Supplementary Note: Sequential substitutions in a 79-residue minibinder against a carboxymuconolactone decarboxylase family protein

The target is a carboxymuconolactone decarboxylase family protein from Alphaproteobacteria.

Target sequence: MSERLDYNRVAPAGAKALGGVYGYVMQSGLPVTLVTLVYLRVSQINNCAYCLDMHTRDLLKAGVKIEKLALVQAWAEAGNLFDERERAALAWAETVTRVAETNVPDDAYRAARRVFNERELVDLTIAISLMNAYNRMSISFRKTPQAVLESAA

Starting minibinder sequence: VEFESDEEEEYFYDVAASFADIYRNNGGYIPSSFQWYVEGYSSDPDELDDFAQYILDEYGEELGLDSRDEVLDLLEDYQ

Backbone model:
Amino acid sequence: MSERLDYNRVAPAGAKALGGVYGYVMQSGLPVTLVTLVYLRVSQINNCAYCLDMHTRDLLKAGVKIEKLALVQAWAEAGNLFDERERAALAWAETVTRVAETNVPDDAYRAARRVFNERELVDLTIAISLMNAYNRMSISFRKTPQAVLESAA
Amino acid sequence: VEFESDEEEEYFYDVAASFADIYRNNGGYIPSSFQWYVEGYSSDPDELDDFAQYILDEYGEELGLDSRDEVLDLLEDYQ
């Protein structure tokens, strides 16, 4: 319920390092909406409430319809609601996030490479890794979702 | 705006340029997650005001942004 440490205040240099990676991803050429869908999926897998609230709001701002948002966690059964690049990115995000269980198998790698070139796939993997880090920071230090702050006001 | 180092100054300008690129290329919206990039510079509200003023001064006419509050609203989760 209560927030723990504010990591931005306690370790600002560390926060800056993570922010620099965020900036790299945002300037990589990957579409912002694609990256945000991936961020949402990673956050669902890790059960990060702060990040779920943020990325859902961002996708709504970007014009993504509620039907598509609701199906991100089940994208594989959502047909053409997700295009080829979105489906490939979401599949990659799942296996990379669950790396301890999946070991990111060769068939997943080959499937990703059919859709993403070398630079795109590395940058996407950096984005996935970054969101896992932010999920861990937010969960570990109990960062309060904006929706929860607004409901208490 | 005063900077403690060349690295801090470069980061600030990189954040500002990225703001403009995202806004320009995404139909006039900034994801709330952008606050993570801004937080790498500062979480201080006064420094956020300085960032918003810089955006307005350097990019406001191009982007159609008319006030510091308008820029701050785009960053709305930075509290």

Everything below, structures and outcomes alike, is computed rather than measured: binding is predicted from how a model rates each interface.

1. The first mutant carries S33Q + W36D, both in the binder's second helix. In the starting design, the first incumbent, Ser33 hydrogen-bonds to target Tyr22, packs against Tyr22 and Met54, and makes a backbone hydrogen bond to Asp58. Trp36 lies across target Tyr22, Cys51, Met54, His55, Met131 and Tyr134. Predicted binding is strongly reduced, and the incumbent stays. The model settles on no reliable placement for the mutant, so no new contacts can be read. A likely factor is the charged Asp36 replacing a large aromatic in a mostly nonpolar, aromatic pocket, but the two substitutions are not separated.

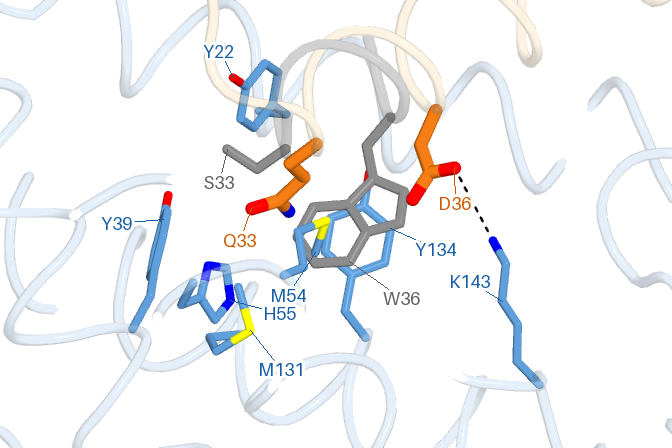
Close-up of W36D and S33Q, old side chains gray and new ones orange, with target residues including Tyr22, Met54, His55, Met131 and Tyr134 in blue. The close-ups each come from a single predicted structure, whose polar contacts are dashed; the discussion ignores those that don't recur across predictions.

2. Q79N shortens the last residue of the binder, in its C-terminal loop. Gln79 only grazes target Gln146. Predicted binding is essentially unchanged, and the incumbent is kept. Asn79 makes an equally slight contact, now with target Lys61. One polar amide replaces another where little is touched, which probably explains the indifference.

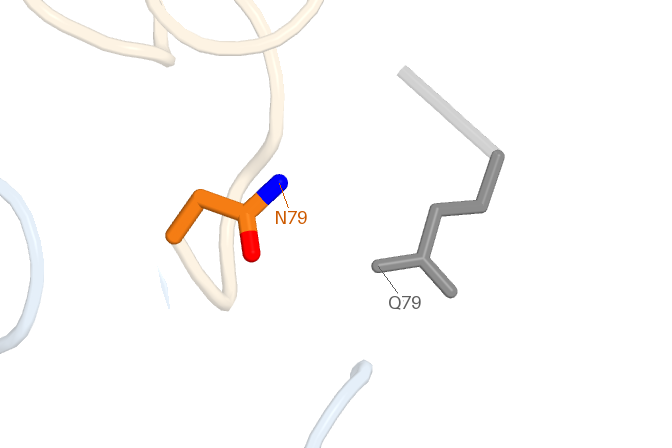
Close-up of Q79N, with the old binder laid onto the new pose and no target residue close enough to be drawn.

3. The next mutant combines Y29R + W36F. Tyr29, in the loop between the binder's helices, packs against target Lys61 and Ala62; Trp36 has the broad set of contacts described in paragraph 1. The pair comes out far ahead in the prediction and becomes the incumbent. Arg29 now has only a marginal contact with Lys61, while Phe36 packs on target Tyr50, Met54 and Tyr134; binder Gln35 loses its contact with Met54. The contacts are fewer, so their number does not explain the gain. Perhaps a smaller aromatic suits the pocket better, though the share owed to each substitution is unknown.

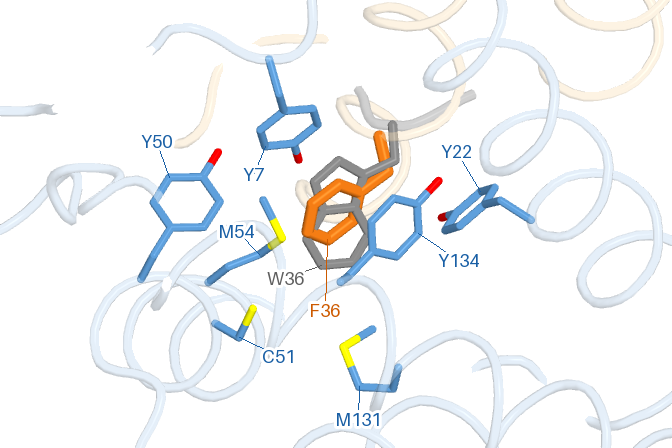
Close-up of W36F, with target residues including Tyr22, Tyr50, Met54, Met131 and Tyr134.

4. D14L replaces an acid in the binder's first helix with a nonpolar side chain. Asp14 lightly touches target Gln27. The mutant is predicted to bind worse, and the incumbent stands. Leu14 has no lasting contact with the target, although binder Ser18 gains a hydrogen bond to Gln27. Leucine offers nothing polar to a glutamine, which may count against it, but the contacts do not really account for the drop.

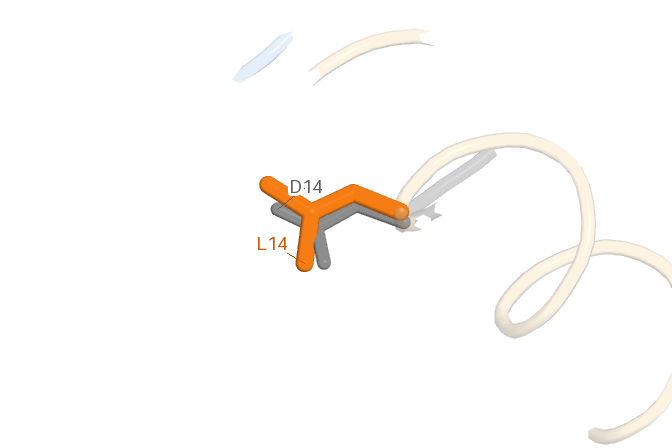
Close-up of D14L, with no target residue close enough to be drawn.

5. F34P + Q79E pairs a change in the second helix with one at the C-terminus. Phe34 makes a backbone hydrogen bond to target Tyr22, while Gln79 has no steady contact in the incumbent. Computed binding goes down sharply, and the incumbent is retained. No dependable pose emerges. Proline lacks the backbone N–H of other residues and tends to disturb helices, so F34P is the likelier culprit, though the pair was not split.

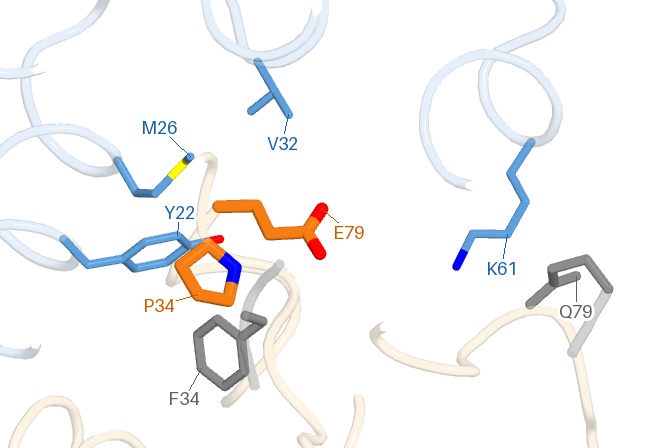
Close-up of F34P and Q79E, with the variant laid onto the earlier design's pose and target residues Tyr22, Met26, Val32 and Lys61.

6. E8D + A17Q alters two positions in the first helix. Neither Glu8 nor Ala17 has a steady contact with the target. Predicted binding is improved, and this mutant takes over as the incumbent. Asp8 forms a salt bridge with target Lys16, Gln17 lightly touches target Gln27, and binder Asp21 gains a hydrogen bond to Gln27. Opposite charges at Lys16 and added polar contact at Gln27 offer a plausible reason, with the credit undivided between the two substitutions.

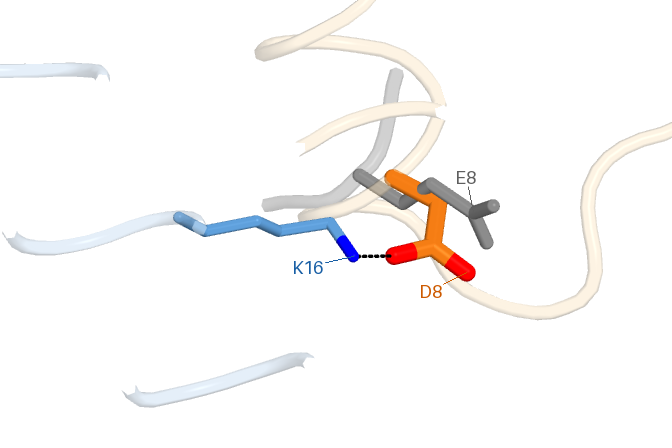
Close-up of E8D beside target Lys16.

7. E39D shortens an acidic side chain in the second helix. Glu39 hydrogen-bonds to target Asn8 and forms a salt bridge with target Lys143. The substitution is predicted to be harmless: binding is about the same, and the incumbent remains. Asp39 still packs against Asn8, but the salt bridge and the hydrogen bond are no longer seen. The negative charge is preserved, which may be enough here; the lost contacts alone would have suggested a penalty.

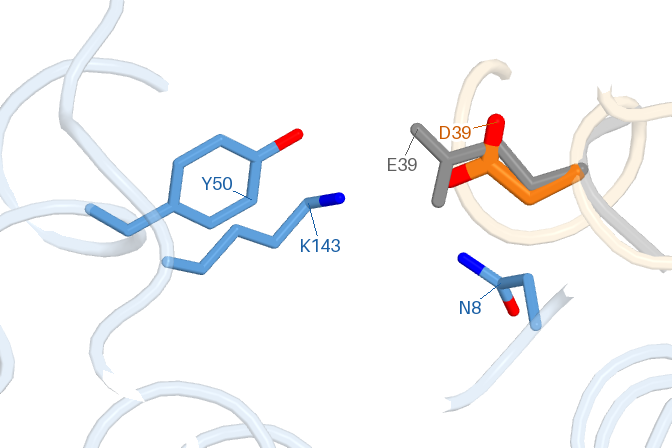
Close-up of E39D, with target residues Asn8, Tyr50 and Lys143.

8. F34H + G40K changes two residues of the second helix. Both work through the backbone: Phe34 hydrogen-bonds in this way to target Tyr22, and Gly40 to target Lys16. The mutant falls far behind in the prediction, leaving the incumbent in place. Its modelled pose is too uncertain to supply contacts. Lys40 would bring a positive charge toward the positively charged Lys16, a probable handicap, but F34H may contribute as much or more.

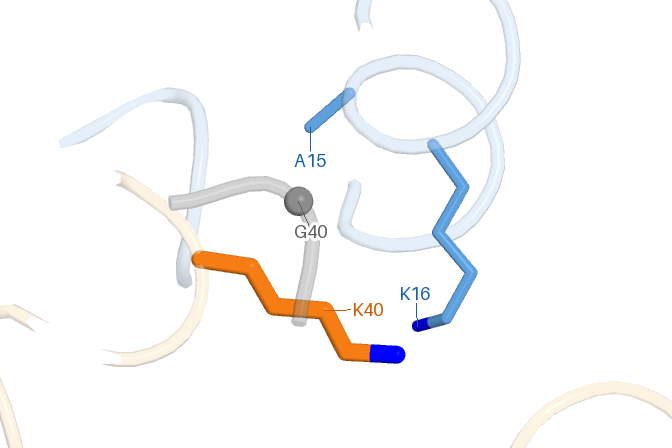
Close-up of G40K, with the variant laid onto the earlier design's pose and target residues Ala15 and Lys16.

9. S32I exchanges a small polar residue at the start of the second helix for a branched nonpolar one. Ser32 hydrogen-bonds to target Asp58 and Lys61, and its backbone also bonds to Asp58. Predicted binding hardly moves, and the incumbent is not replaced. Ile32 keeps the backbone hydrogen bond and packs on target Met54, Arg57, Asp58 and Lys61, while binder Pro31 now packs on Val32. Added nonpolar contact probably offsets the lost side-chain hydrogen bonds.

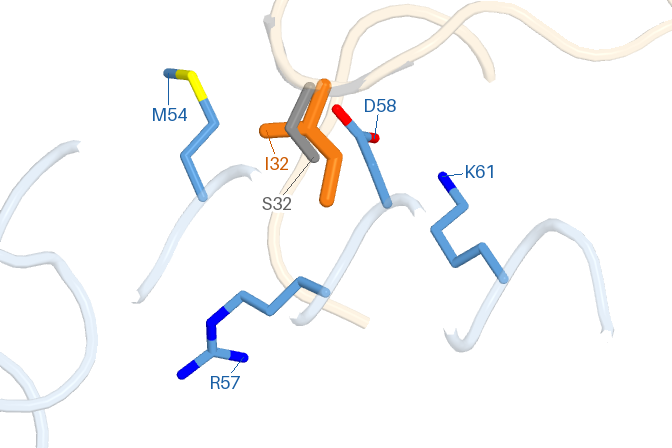
Close-up of S32I, with target residues Met54, Arg57, Asp58 and Lys61.

10. F34L tests position 34 by itself. Phe34 reaches target Tyr22 through its backbone hydrogen bond. The substitution is predicted to be harmful, and the incumbent holds. Leu34 retains that hydrogen bond and even packs on Tyr22, so the listed contacts do not explain the loss. What has gone is the aromatic ring, which may matter in some way the contacts do not capture.

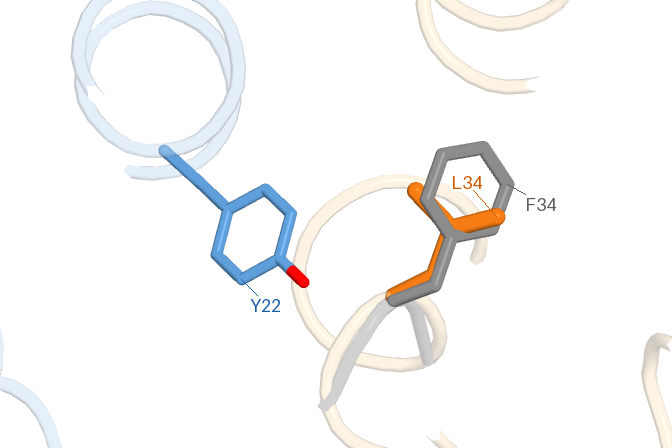
Close-up of F34L beside target Tyr22.

11. S18A removes a hydroxyl from the first helix. Ser18 has only a faint contact with target Gln27. The mutant is predicted to bind better and becomes the new incumbent. Ala18 touches Gln27 just as faintly, while binder Asp21 now also packs on Gln27. Alanine is small and favorable in helices, which may help, but the change in contacts is modest.

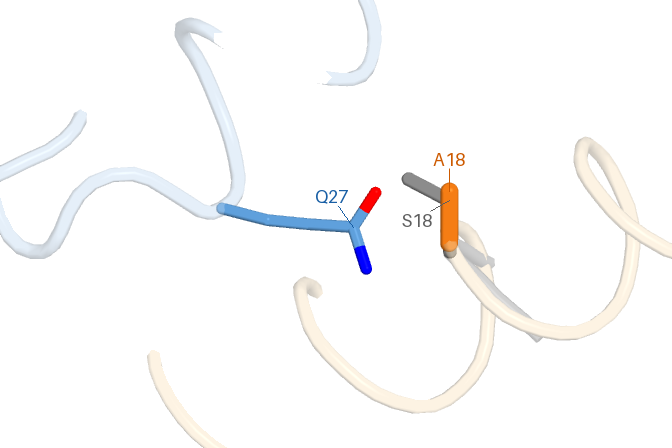
Close-up of S18A beside target Gln27.

12. F36S + D77E returns to the aromatic position in the second helix and adds a change in the C-terminal loop. Phe36 packs on target Tyr50, Met54 and Tyr134; Asp77 barely meets target Lys61. Computed binding drops steeply, so the incumbent is unchanged. Ser36 keeps only Tyr134, Glu77 has no steady contact, and the backbone hydrogen bond from binder Gly40 to Lys16 disappears. Serine is too small and polar to replace the nonpolar contact of a phenyl ring, the probable main cause, though D77E is not excluded.

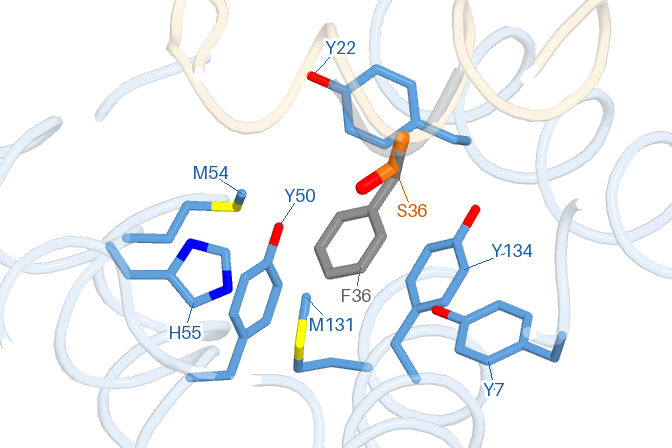
Close-up of F36S, with target residues including Tyr22, Tyr50, Met54, Met131 and Tyr134.

13. F34V + E39N revisits two positions of the second helix. Phe34 gives its backbone hydrogen bond to target Tyr22, and Glu39 its hydrogen bond to Asn8 and salt bridge with Lys143. Predicted binding is reduced, and the incumbent survives. Val34 keeps the hydrogen bond and packs on Tyr22, binder Phe36 also packs on Tyr22, and Tyr37 adds target Gly20; Asn39 merely brushes Asn8. Asparagine cannot replace the negative charge facing Lys143, but loss of the aromatic at position 34 may weigh equally.

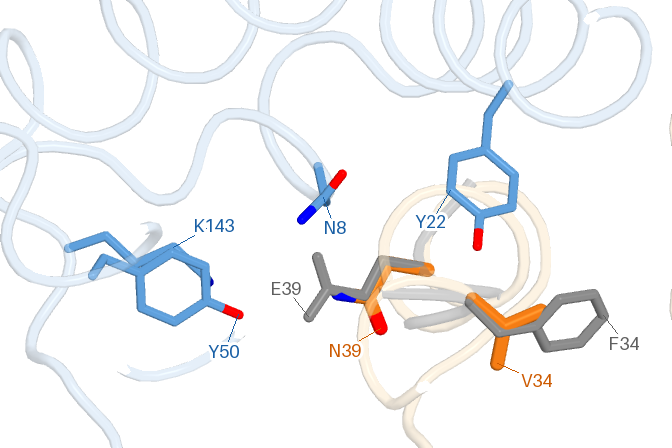
Close-up of E39N and F34V, with target residues Asn8, Tyr22, Tyr50 and Lys143.

14. P31F + E39Y places two aromatics at the interface. Pro31, in the loop before the second helix, lightly touches target Tyr22, Val32 and Asp58; Glu39 contacts Asn8 and Lys143 as before. The mutant is predicted to bind far worse, and the incumbent stays. Phe31 packs on Met26 and Val32, and Tyr39 on Asn8. Ser33 gains a hydrogen bond to Asp58, Gln35 one to Tyr50, and Phe36 packs on Tyr22. In exchange, binder Asp21 loses Gln27, Asn26 loses Val32 and Gly40 loses Lys16. The added bulk may force a rearrangement that costs more than it gains; which substitution is to blame is unresolved.

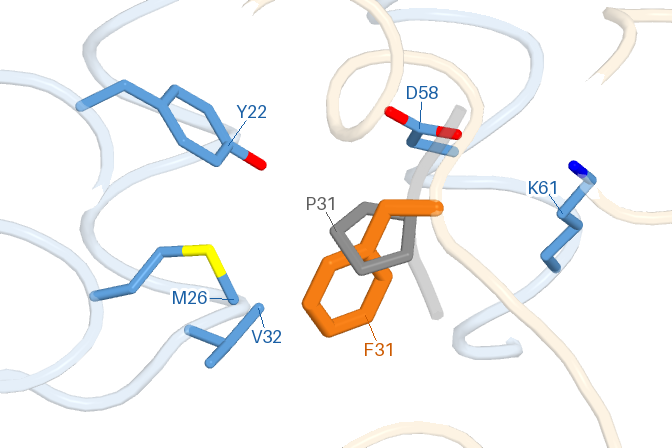
Close-up of P31F, with target residues Tyr22, Met26, Val32, Asp58 and Lys61.

15. I22R puts a positive charge near the end of the first helix. Ile22 packs on target Met26. By itself, this substitution is predicted to be very harmful, and the incumbent is kept. Arg22 still packs on Met26 and adds Val32. Elsewhere, Ser33 hydrogen-bonds to Asp58, Phe34 packs on Met26 and Phe36 on Tyr22, but the contacts of Asp21 with Gln27, Asn26 with Val32 and Gly40 with Lys16 are lost. A charged side chain is a poor match for nonpolar methionine and valine, the likeliest reason.

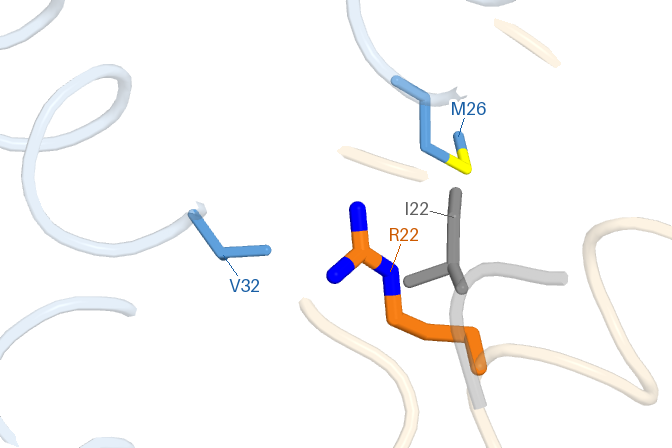
Close-up of I22R, with target residues Met26 and Val32.

16. S33N + Y37P alters two contact residues of the second helix. Ser33 engages target Tyr22, Met54 and Asp58, and Tyr37 packs on target Gly19, Tyr22 and Gly23. The pair comes out far behind in the prediction, and the incumbent remains. The model offers no trustworthy arrangement to inspect. Proline within a helix, together with the loss of an aromatic, could well account for this, but the effect of S33N cannot be told apart.

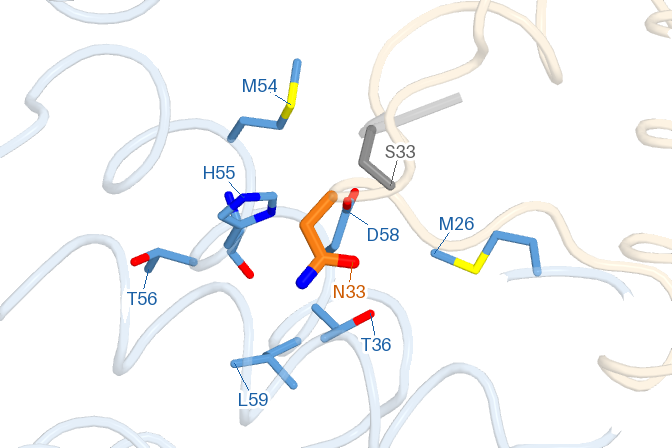
Close-up of S33N, with the variant laid onto the earlier design's pose and target residues including Met26, Met54, His55 and Asp58.

17. D8W + S33K changes one residue in each interface helix. Asp8 holds its salt bridge with target Lys16, and Ser33 its contacts with Tyr22, Met54 and Asp58. Predicted binding is severely reduced; the incumbent carries on. Once again no contacts can be assigned with confidence. Tryptophan gives up the charge that pairs with Lys16, and lysine is much larger than serine, so either substitution could be responsible.

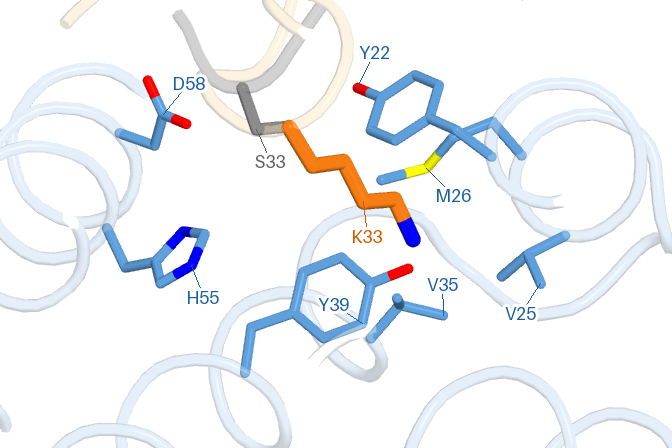
Close-up of S33K, with the variant laid onto the earlier design's pose and target residues including Tyr22, Met26, His55 and Asp58.

18. S33Y examines position 33 alone. Ser33 hydrogen-bonds to and packs on target Tyr22, also packs on Met54, and bonds to Asp58 through its backbone. The mutant is predicted to bind much worse, and the incumbent is not displaced. Its placement is again unresolved. Tyrosine retains a hydroxyl but adds a large ring, so size is the more likely problem.

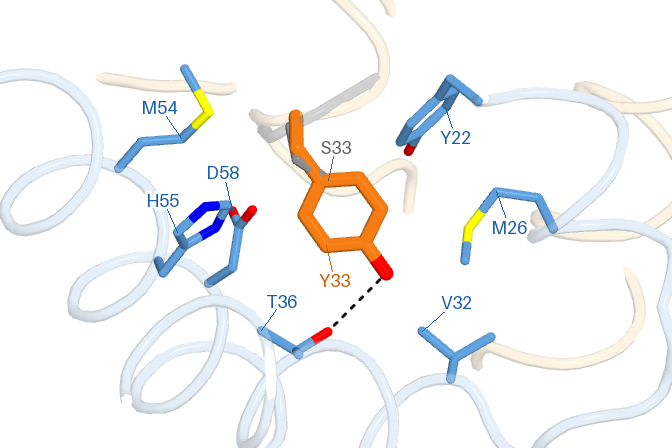
Close-up of S33Y, with target residues including Tyr22, Met26, Met54, His55 and Asp58.

The overall best design is therefore the mutant from paragraph 11, which combines Y29R, W36F, E8D, A17Q and S18A and is predicted to bind far better than the starting design.

Final minibinder sequence: VEFESDEDEEYFYDVAQAFADIYRNNGGRIPSSFQFYVEGYSSDPDELDDFAQYILDEYGEELGLDSRDEVLDLLEDYQ

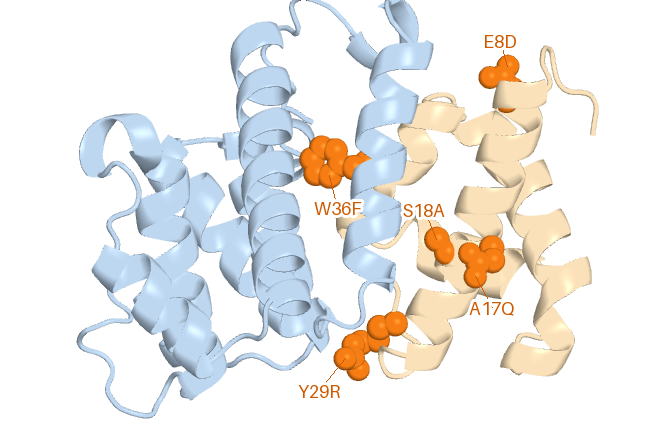
The whole final complex, target pale blue and binder pale orange, with the side chains that differ from the start shown as orange spheres.

What this target wants from a binder, as far as the predictions go, is a second helix that combines small and aromatic residues. Position 33, beside target Tyr22, Met54 and Asp58, favors serine: all four larger replacements fare much worse, though only tyrosine was tried alone. Position 36, facing Tyr50, Met54 and Tyr134, favors an aromatic, with phenylalanine in the best design; aspartate and serine both fail there, each alongside another change. Position 34 favors phenylalanine. Leucine alone is worse, and valine, histidine and proline all appear in weaker mutants, for reasons the contacts leave unclear.

On the first helix, position 22 needs a nonpolar side chain against Met26, and arginine is strongly disfavored. Asp14 is better kept than changed to leucine, and alanine is preferred to serine at position 18. An acid at position 8 can pair with Lys16, although its benefit was only seen together with A17Q. At position 39, near Asn8 and Lys143, glutamate and aspartate are predicted to be equivalent; asparagine and tyrosine occur only in weaker double mutants.

Some positions are forgiving: serine or isoleucine at 32, and glutamine or asparagine at 79, give similar predictions. The predictions advise against charge in the nonpolar contacts, bulk at position 33 and, more tentatively, proline within the second helix or lysine at position 40 near Lys16. They also caution against counting contacts, since the large gain with Y29R + W36F comes with fewer of them.